# Reading the interface of a two-helix minibinder

The starting design is a 70-residue minibinder, two helices and a short tail, modelled against a DUF2799 domain-containing protein from Rhodobacterales.

Target sequence: MRLAAPALASLVILAACATPRESCINEATRDLRQVNALILETQQNLARGYGLETRQETRVVPSRCTGQGKDAEGNSFSFRYDCERTDVFDTQVPVTIDIAAERRKLDQLVAQQRVLERQAQAQTQACIAAYPE

Starting binder sequence: NDDEERRLRRRLSALRRQERELEAELAVVQRRLRRGEDPEELKAQIAQLFRQIKQTEDQIVDALIQLYNN

Co-folded model of the target and the binder:
């Protein structure tokens, strides 16, 4: 069993005991999945003519909070009260891109995608053979 | 060529680790902001962390392009 699961933490947290086959395939496909996402993003930038940047936005919303106090004898107690909290959410804003550079990036990624597809397929088949479930 | 591939894979691994560390720090700062701590300072920290994450992702792109450039 591969214990490299921390490198995949955001998807593997609920499967802290990922099977050896799953770990094998996740490693075999990591670079391809990343290149596929980059190709999609680069294609979308070229189609729009601009890129997108994530920004944090906030708003204040009603909430319920817990406070702490002490009575006359020094005993701790908790109480609930009306308060406010800050909600944080993402938005997308346009940014200028260098179109010629973006096209060169896309061409390079597409060429590498072809190599990675063959490699990931072969390695995935090897994972299944090595770890029958 | 094998040495260069190993160097690029070590670089990629380090960049992926750096990205995870920055994302973990971002989550901590976002939690503090939701609790109502100093909102102007924490918003500035979040903006800085997003920029650092984007820079790290750009370096990952460069490493991937170099690693598989045939």

The binder spans two regions of the target. On the target's helices, binder Arg9 and Arg16 form salt bridges with Asp31, while binder Val61, Leu64, Ile65 and Tyr68 cover a surface that includes Gln34, Leu38 and Gln112. On the target's strands, binder Leu33, Arg34, Lys43, Ile46 and Phe50 lie across Thr54, Gln56, Thr58 and Val88.

All structures and outcomes here are computed rather than measured, with each effect judged by how a structure prediction model scores the interface. Each round makes one or more substitutions in the parent, meaning the best binder so far.

## 1. Leu64→Phe

Leu64, near the end of the binder's second helix, rests against target Asp31 and Gln34. With phenylalanine here, the design scores above the parent and replaces it.

The ring keeps both contacts and also reaches target Val35 and Leu38, although binder Tyr68 loses its hold on Asp31. The larger side chain probably helps by covering nonpolar surface that leucine leaves open.

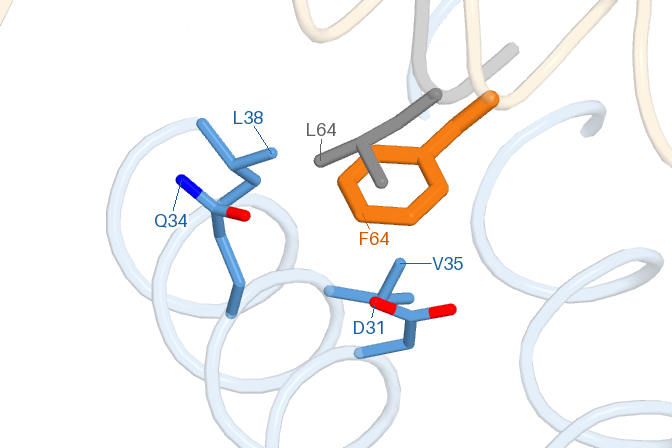
Leu64→Phe, with the old side chain in gray, the new one in orange, and target Asp31, Gln34, Val35 and Leu38 in blue. Here and below, any dashes link polar atoms that lie close in one sampled model; a bond that most other predictions lack is treated as absent in the text.

## 2. Arg51→Leu

Arg51, on the second helix, only grazes target Glu53. Leucine brings a large predicted loss, and the parent stays.

The variant cannot be placed confidently on the target, so there are no new contacts to read. Arginine's attraction to the nearby glutamate may matter more than their light contact suggests, since charges act across a gap.

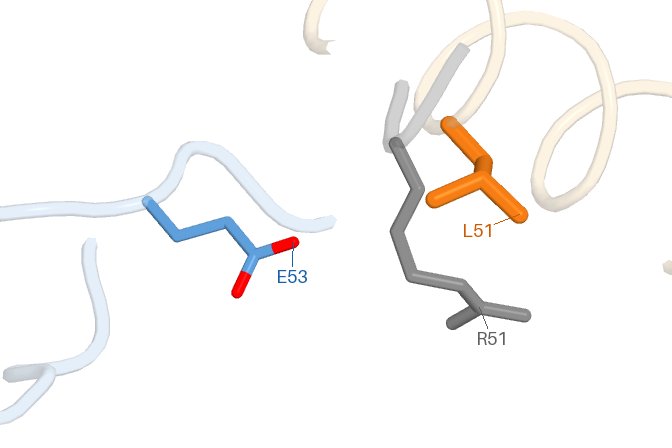
Arg51→Leu beside target Glu53.

## 3. Phe50→Arg

The neighbouring binder residue, Phe50, lies on Thr54 and Gln56 of a target strand. The substitution is a predicted gain and is carried forward.

Arg50 keeps only the Thr54 contact, so extra packing cannot explain the result. A flexible, positive side chain may suit this polar surface better than a ring, particularly with target Asp90 nearby, though no salt bridge is seen.

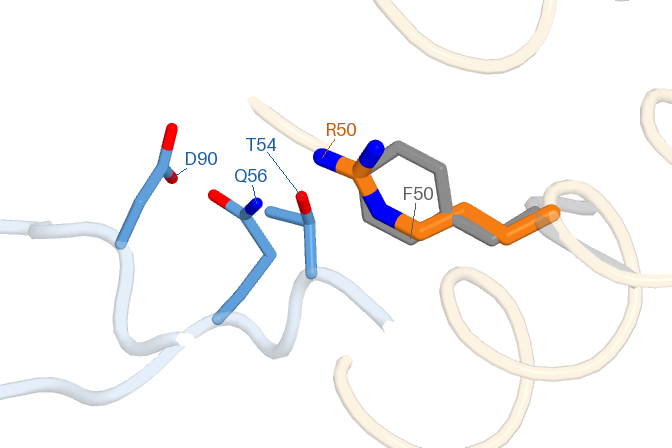
Phe50→Arg with target Thr54, Gln56 and Asp90.

## 4. Arg16→Trp

From the first helix, Arg16 makes a salt bridge to target Asp31 and a hydrogen bond to Gln34, and it leans on target Arg30 despite their shared charge. The tryptophan variant scores far below the parent and is dropped.

No reliable bound arrangement emerges. Tryptophan is bulky and neutral, so it probably cannot stand in for arginine's paired charge and hydrogen bonding.

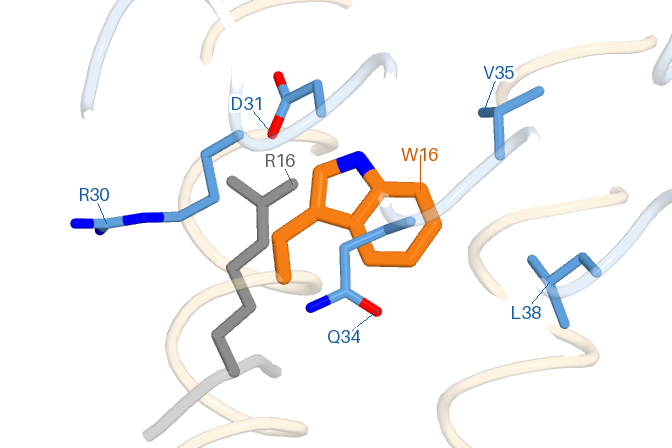
Arg16→Trp among target Arg30, Asp31, Gln34, Val35 and Leu38.

## 5. Ile65→Thr/Asn70→Glu

Ile65 on the second helix touches target Gln108, while Asn70, at the tip of the tail, has no consistent partner. Together the substitutions score above the parent, and both are kept.

Thr65 hydrogen-bonds to target Gln112, and Glu70 settles against target Val115. Their neighbours adjust: binder Tyr68 regains Asp31 and Phe64 reaches Gln112, while binder Val61 leaves target Leu38 and Lys105, and Phe64 also leaves Leu38. This end of the binder may be better seated overall, but the round cannot divide the credit.

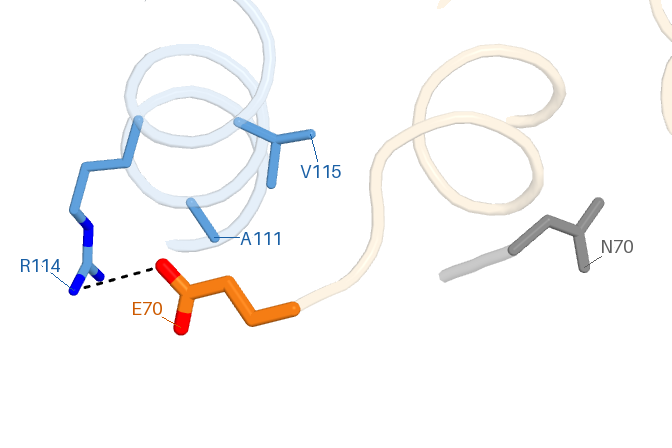
Asn70→Glu near target Ala111, Arg114 and Val115, with the old binder laid onto the new pose.

## 6. Glu57→Tyr

Glu57, midway along the second helix, sits against target Leu38 and close to the like charge of target Glu41. Tyrosine produces a large predicted loss and is not kept.

Tyr57 merely brushes target Gln34. Binder Val61 recovers Leu38, but Phe64 loses target Gln112 and Tyr68 no longer packs against Asp31. The ring seems to disturb the seating of the helix, outweighing any relief from charge repulsion.

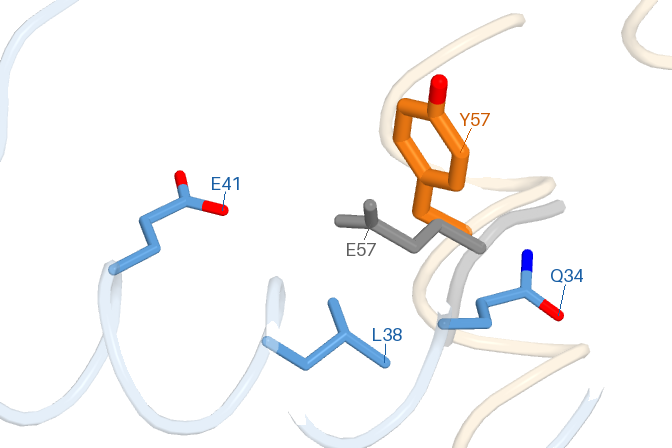
Glu57→Tyr with target Gln34, Leu38 and Glu41.

## 7. Glu70→Gln

Glu70 lies against target Val115, and glutamine offers nearly the same shape without the charge. This variant scores below the parent, so glutamate remains.

Gln70 finds no lasting contact, and binder Tyr68 loses its packing against target Asp31. The negative charge plausibly draws the tail toward the target helix that carries Arg114 and Arg118.

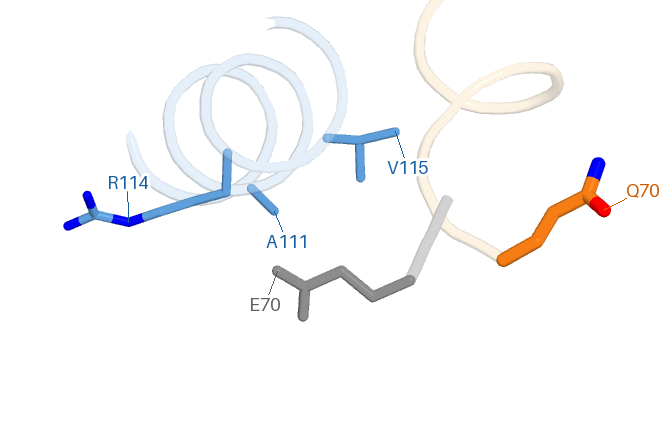
Glu70→Gln near target Ala111, Arg114 and Val115.

## 8. Glu57→Lys/Glu70→Asn

Two binder glutamates change together: Glu57, beside target Leu38 and Glu41, and Glu70, on target Val115. The predicted loss is large, and neither substitution is retained.

Lys57 forms no salt bridge with Glu41 and only skims target Gln34, while Asn70 is unengaged. Binder Glu19 and Ile60 now meet Gln34 in place of Phe64, and binder Arg9 and Tyr68 lose their polar bonds to Asp31. Either change could contribute, as both positions have already proved sensitive alone.

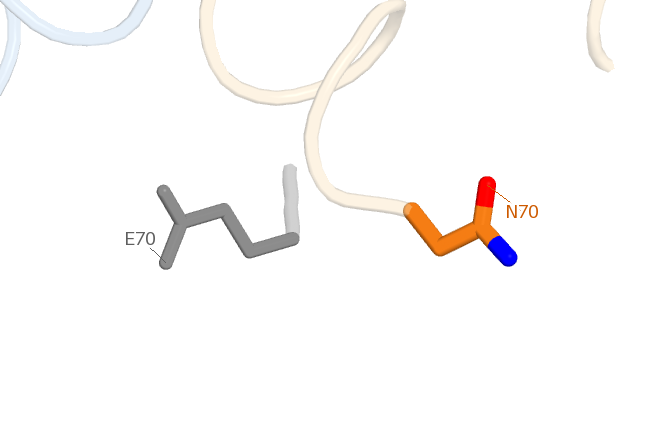
Glu70→Asn, with the old binder laid onto the new pose and no target residue close enough to draw.

## 9. Arg31→Glu

Binder Arg31, on the first helix, has no regular contact with the target. Reversing its charge leaves the score about level, and the parent stands.

Glu31 is equally uninvolved, which probably explains why such a drastic chemical change goes unnoticed.

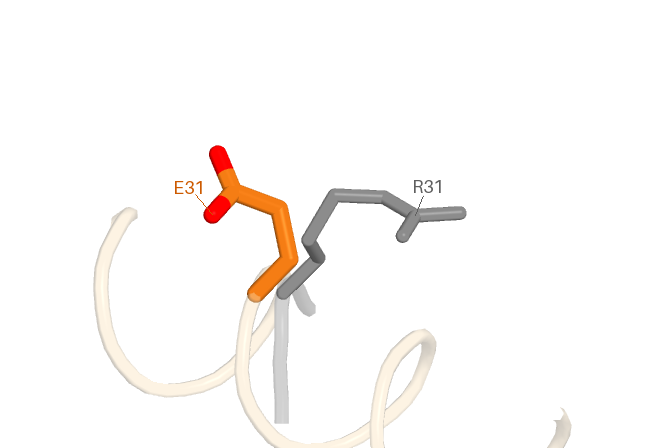
Arg31→Glu, with no target residue near enough to show.

## 10. Asn69→Glu

Asn69 sits in the tail between two contacting residues but has no stable target partner itself. Glutamate gives neither a predicted gain nor a loss and is not adopted.

Glu69 also stays clear of the target. The value of negative charge at position 70 therefore seems to depend on its placement.

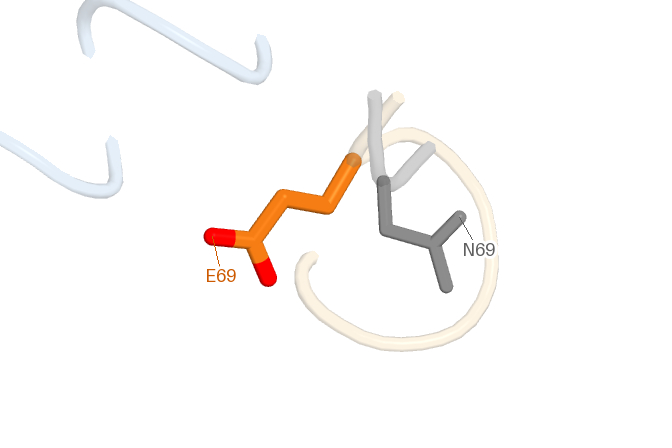
Asn69→Glu, with no target residue within drawing range.

## 11. Phe64→Asp

In the parent, Phe64 nestles among target Asp31, Gln34, Val35 and Gln112. Aspartate scores far below it, and phenylalanine stays.

The prediction no longer settles on a trustworthy complex. The substitution removes a broad nonpolar surface and would put a negative charge next to target Asp31, and both effects are likely to hurt.

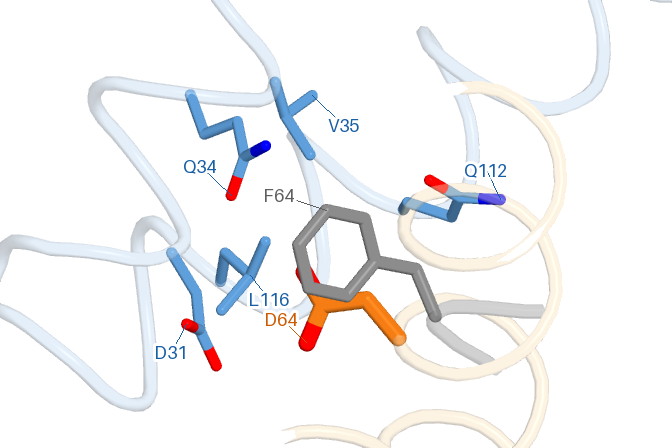
Phe64→Asp laid onto the earlier design's pose, with target Asp31, Gln34, Val35, Gln112 and Leu116.

## 12. Thr65→Ser

Thr65 hydrogen-bonds to target Gln112, and serine retains its hydroxyl while shedding a methyl group. The two designs score about the same, so the parent keeps threonine.

Ser65 makes only glancing contact with target Gln108 and Gln112. The threonine hydrogen bond appears to be dispensable, perhaps because water can satisfy the same groups.

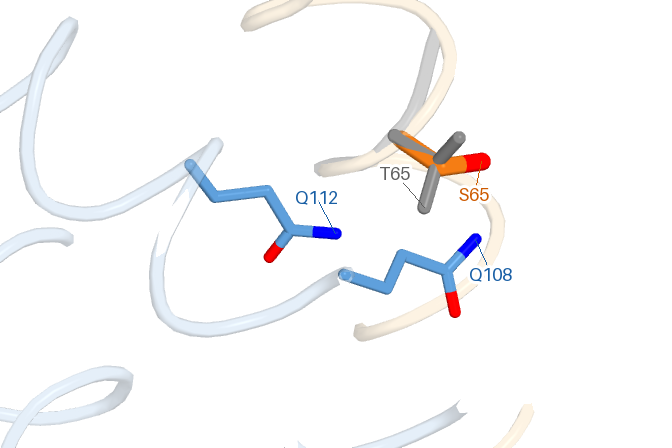
Thr65→Ser beside target Gln108 and Gln112.

## 13. Ile46→Ser/Ala63→Val

Both positions are on the second helix, where Ile46 presses on target Gln56 and Ala63 has no persistent target contact. The pair yields a predicted gain and becomes the parent.

Ser46 hardly reaches Gln56, and Val63 remains off the interface. However, binder Gln30 now lies against Gln56 and hydrogen-bonds to it, and binder Lys43 meets target Glu57. The smaller serine may make room for these contacts, but an indirect effect of valine cannot be excluded.

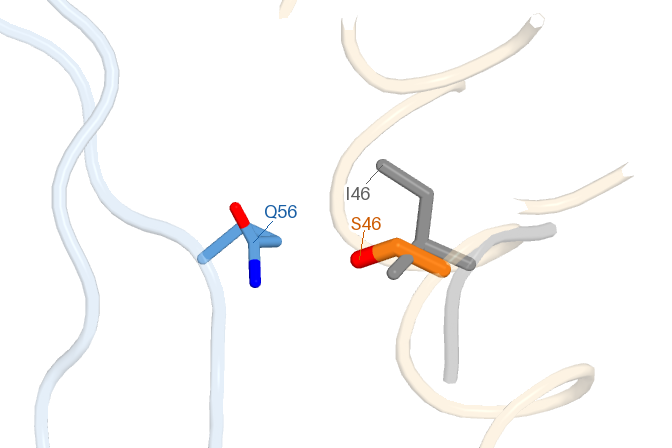
Ile46→Ser next to target Gln56.

## 14. Gln30→Arg/Glu70→Gln

Binder Gln30 packs and hydrogen-bonds with target Gln56. Glu70 touches target Val115 and, in this parent, forms a salt bridge with Arg118. Changing both leaves the score essentially unchanged, and the parent is retained.

The binder's new Arg30 preserves the Gln56 interactions and adds a salt bridge to target Asp90, while Gln70 lets go of the target. Since Glu70→Gln alone is a predicted loss in round 7, the new bridge may be offsetting the missing one. The arginine is not tested separately.

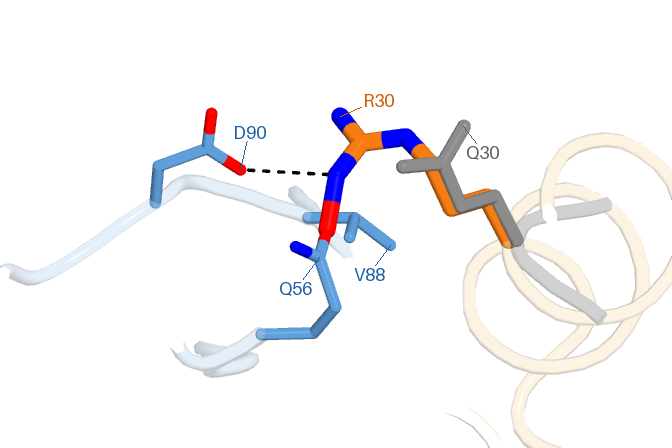
Gln30→Arg with target Gln56, Val88 and Asp90.

## 15. Leu33→Pro/Arg50→Glu

Leu33, late in the first helix, covers target Gln56 and Thr58, and Arg50 rests on target Thr54. The double substitution scores below the parent and is set aside.

Pro33 loses the leucine's contacts, and Glu50 only grazes target Glu53 and Thr54. Target Gln56 switches its hydrogen bonding to the binder's backbone, and binder Lys54 loses a salt bridge to target Glu41. Proline may distort the helix, and glutamate may be repelled by target Glu53 and Asp90, but their shares cannot be separated.

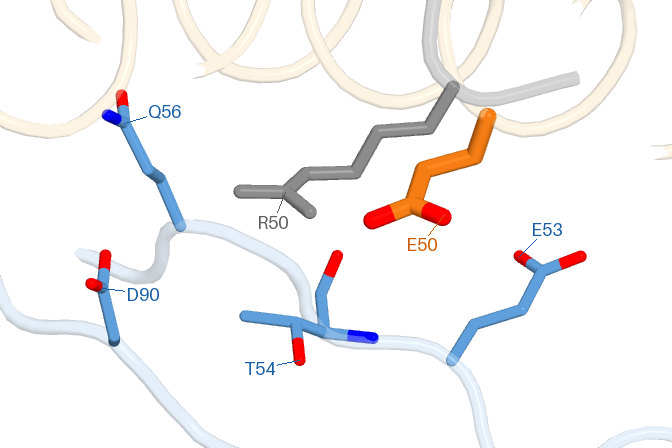
Arg50→Glu with target Glu53, Thr54, Gln56 and Asp90.

## 16. Arg20→Val/Arg34→Thr

On the first helix, Arg20 sits near the like charge of target Arg30, and Arg34 leans on target Val88. The variant scores on a par with the parent and is not carried forward.

Val20 has no settled contact, and Thr34 just brushes target Thr86 and Val88. Either both arginines matter little, or reduced repulsion balances reduced packing.

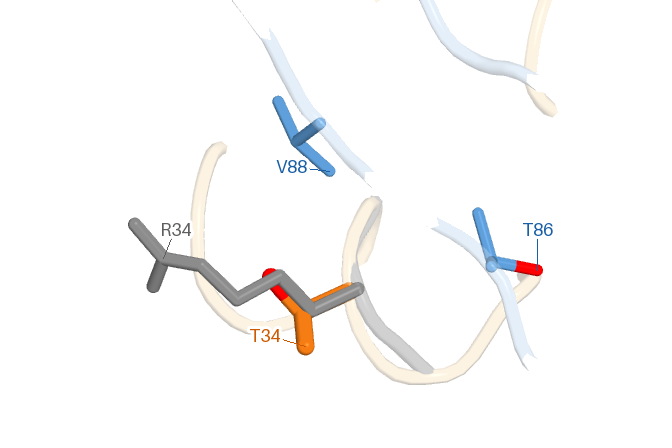
Arg34→Thr near target Thr86 and Val88.

## 17. Arg16→Leu

Arg16 still lies along target Arg30 and bonds to Asp31 and Gln34. With leucine the predicted loss is large, so arginine stays.

As with tryptophan, no dependable placement is found. Two hydrophobic residues of different sizes now give the same result, which suggests that the position depends on arginine's charge and hydrogen bonding.

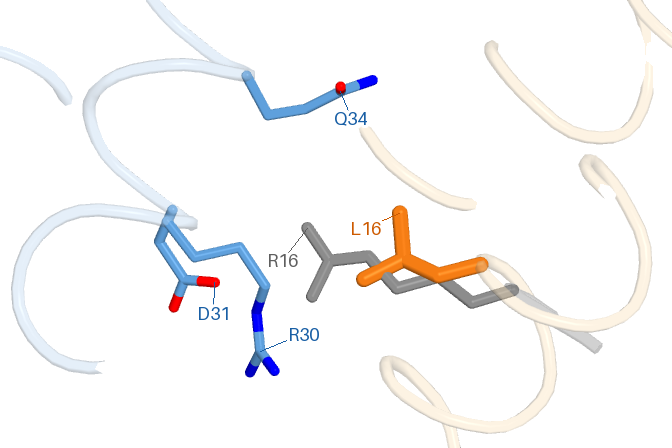
Arg16→Leu with target Arg30, Asp31 and Gln34.

## 18. Gln30→Ile

Binder Gln30 meets target Gln56 through both packing and a hydrogen bond. Isoleucine makes no appreciable difference to the score, and the parent remains.

Ile30 keeps the packing without the bond, and binder Glu70 slips off target Val115. Neither lost contact seems essential in this setting.

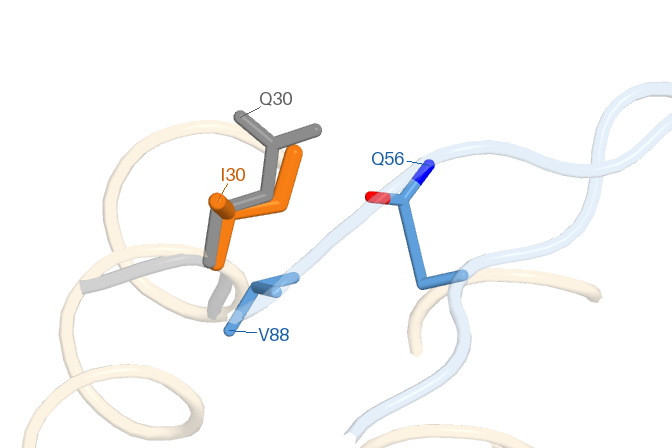
Gln30→Ile beside target Gln56 and Val88.

## What this target wants from a binder

The best design comes from round 13. It carries Ile46→Ser/Phe50→Arg/Ala63→Val/Leu64→Phe/Ile65→Thr/Asn70→Glu, scores far above the start, and has a confidently predicted interface.

Final binder sequence: NDDEERRLRRRLSALRRQERELEAELAVVQRRLRRGEDPEELKAQSAQLRRQIKQTEDQIVDVFTQLYNE

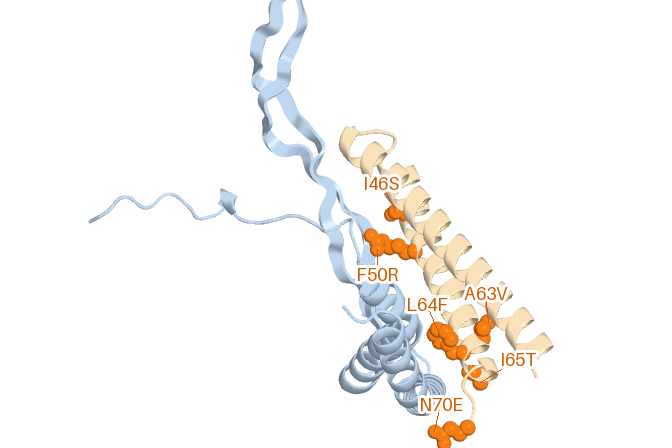
The whole final complex, with the target in pale blue, the binder in pale orange, and side chains that differ from the start as orange spheres.

Against the target's helices, the predictions favor arginine at binder position 16 to engage Asp31 and Gln34, and phenylalanine at 64 to cover the surface around Val35. Binder Arg9 and Tyr68 also bond to Asp31, though neither is tested by substitution. Glutamate is favored at 57, against target Leu38 despite the nearby Glu41, and at 70, within reach of target Arg118.

Along the target's strands, the predictions favor arginines at binder positions 50 and 51, the latter forming a salt bridge with target Glu53 in the final complex. A small serine at 46 is supported only in combination with valine at 63. There is more freedom elsewhere in the binder: position 65 accepts threonine or serine, 30 accepts glutamine or isoleucine, and 31 and 69 tolerate glutamate.

The predictions argue against hydrophobic replacements at binder positions 16 and 51, aspartate at 64, tyrosine at 57, and removing the charge at 70 on its own. Lysine at 57, proline at 33 and glutamate at 50 also look unfavorable, although each is seen only alongside another substitution.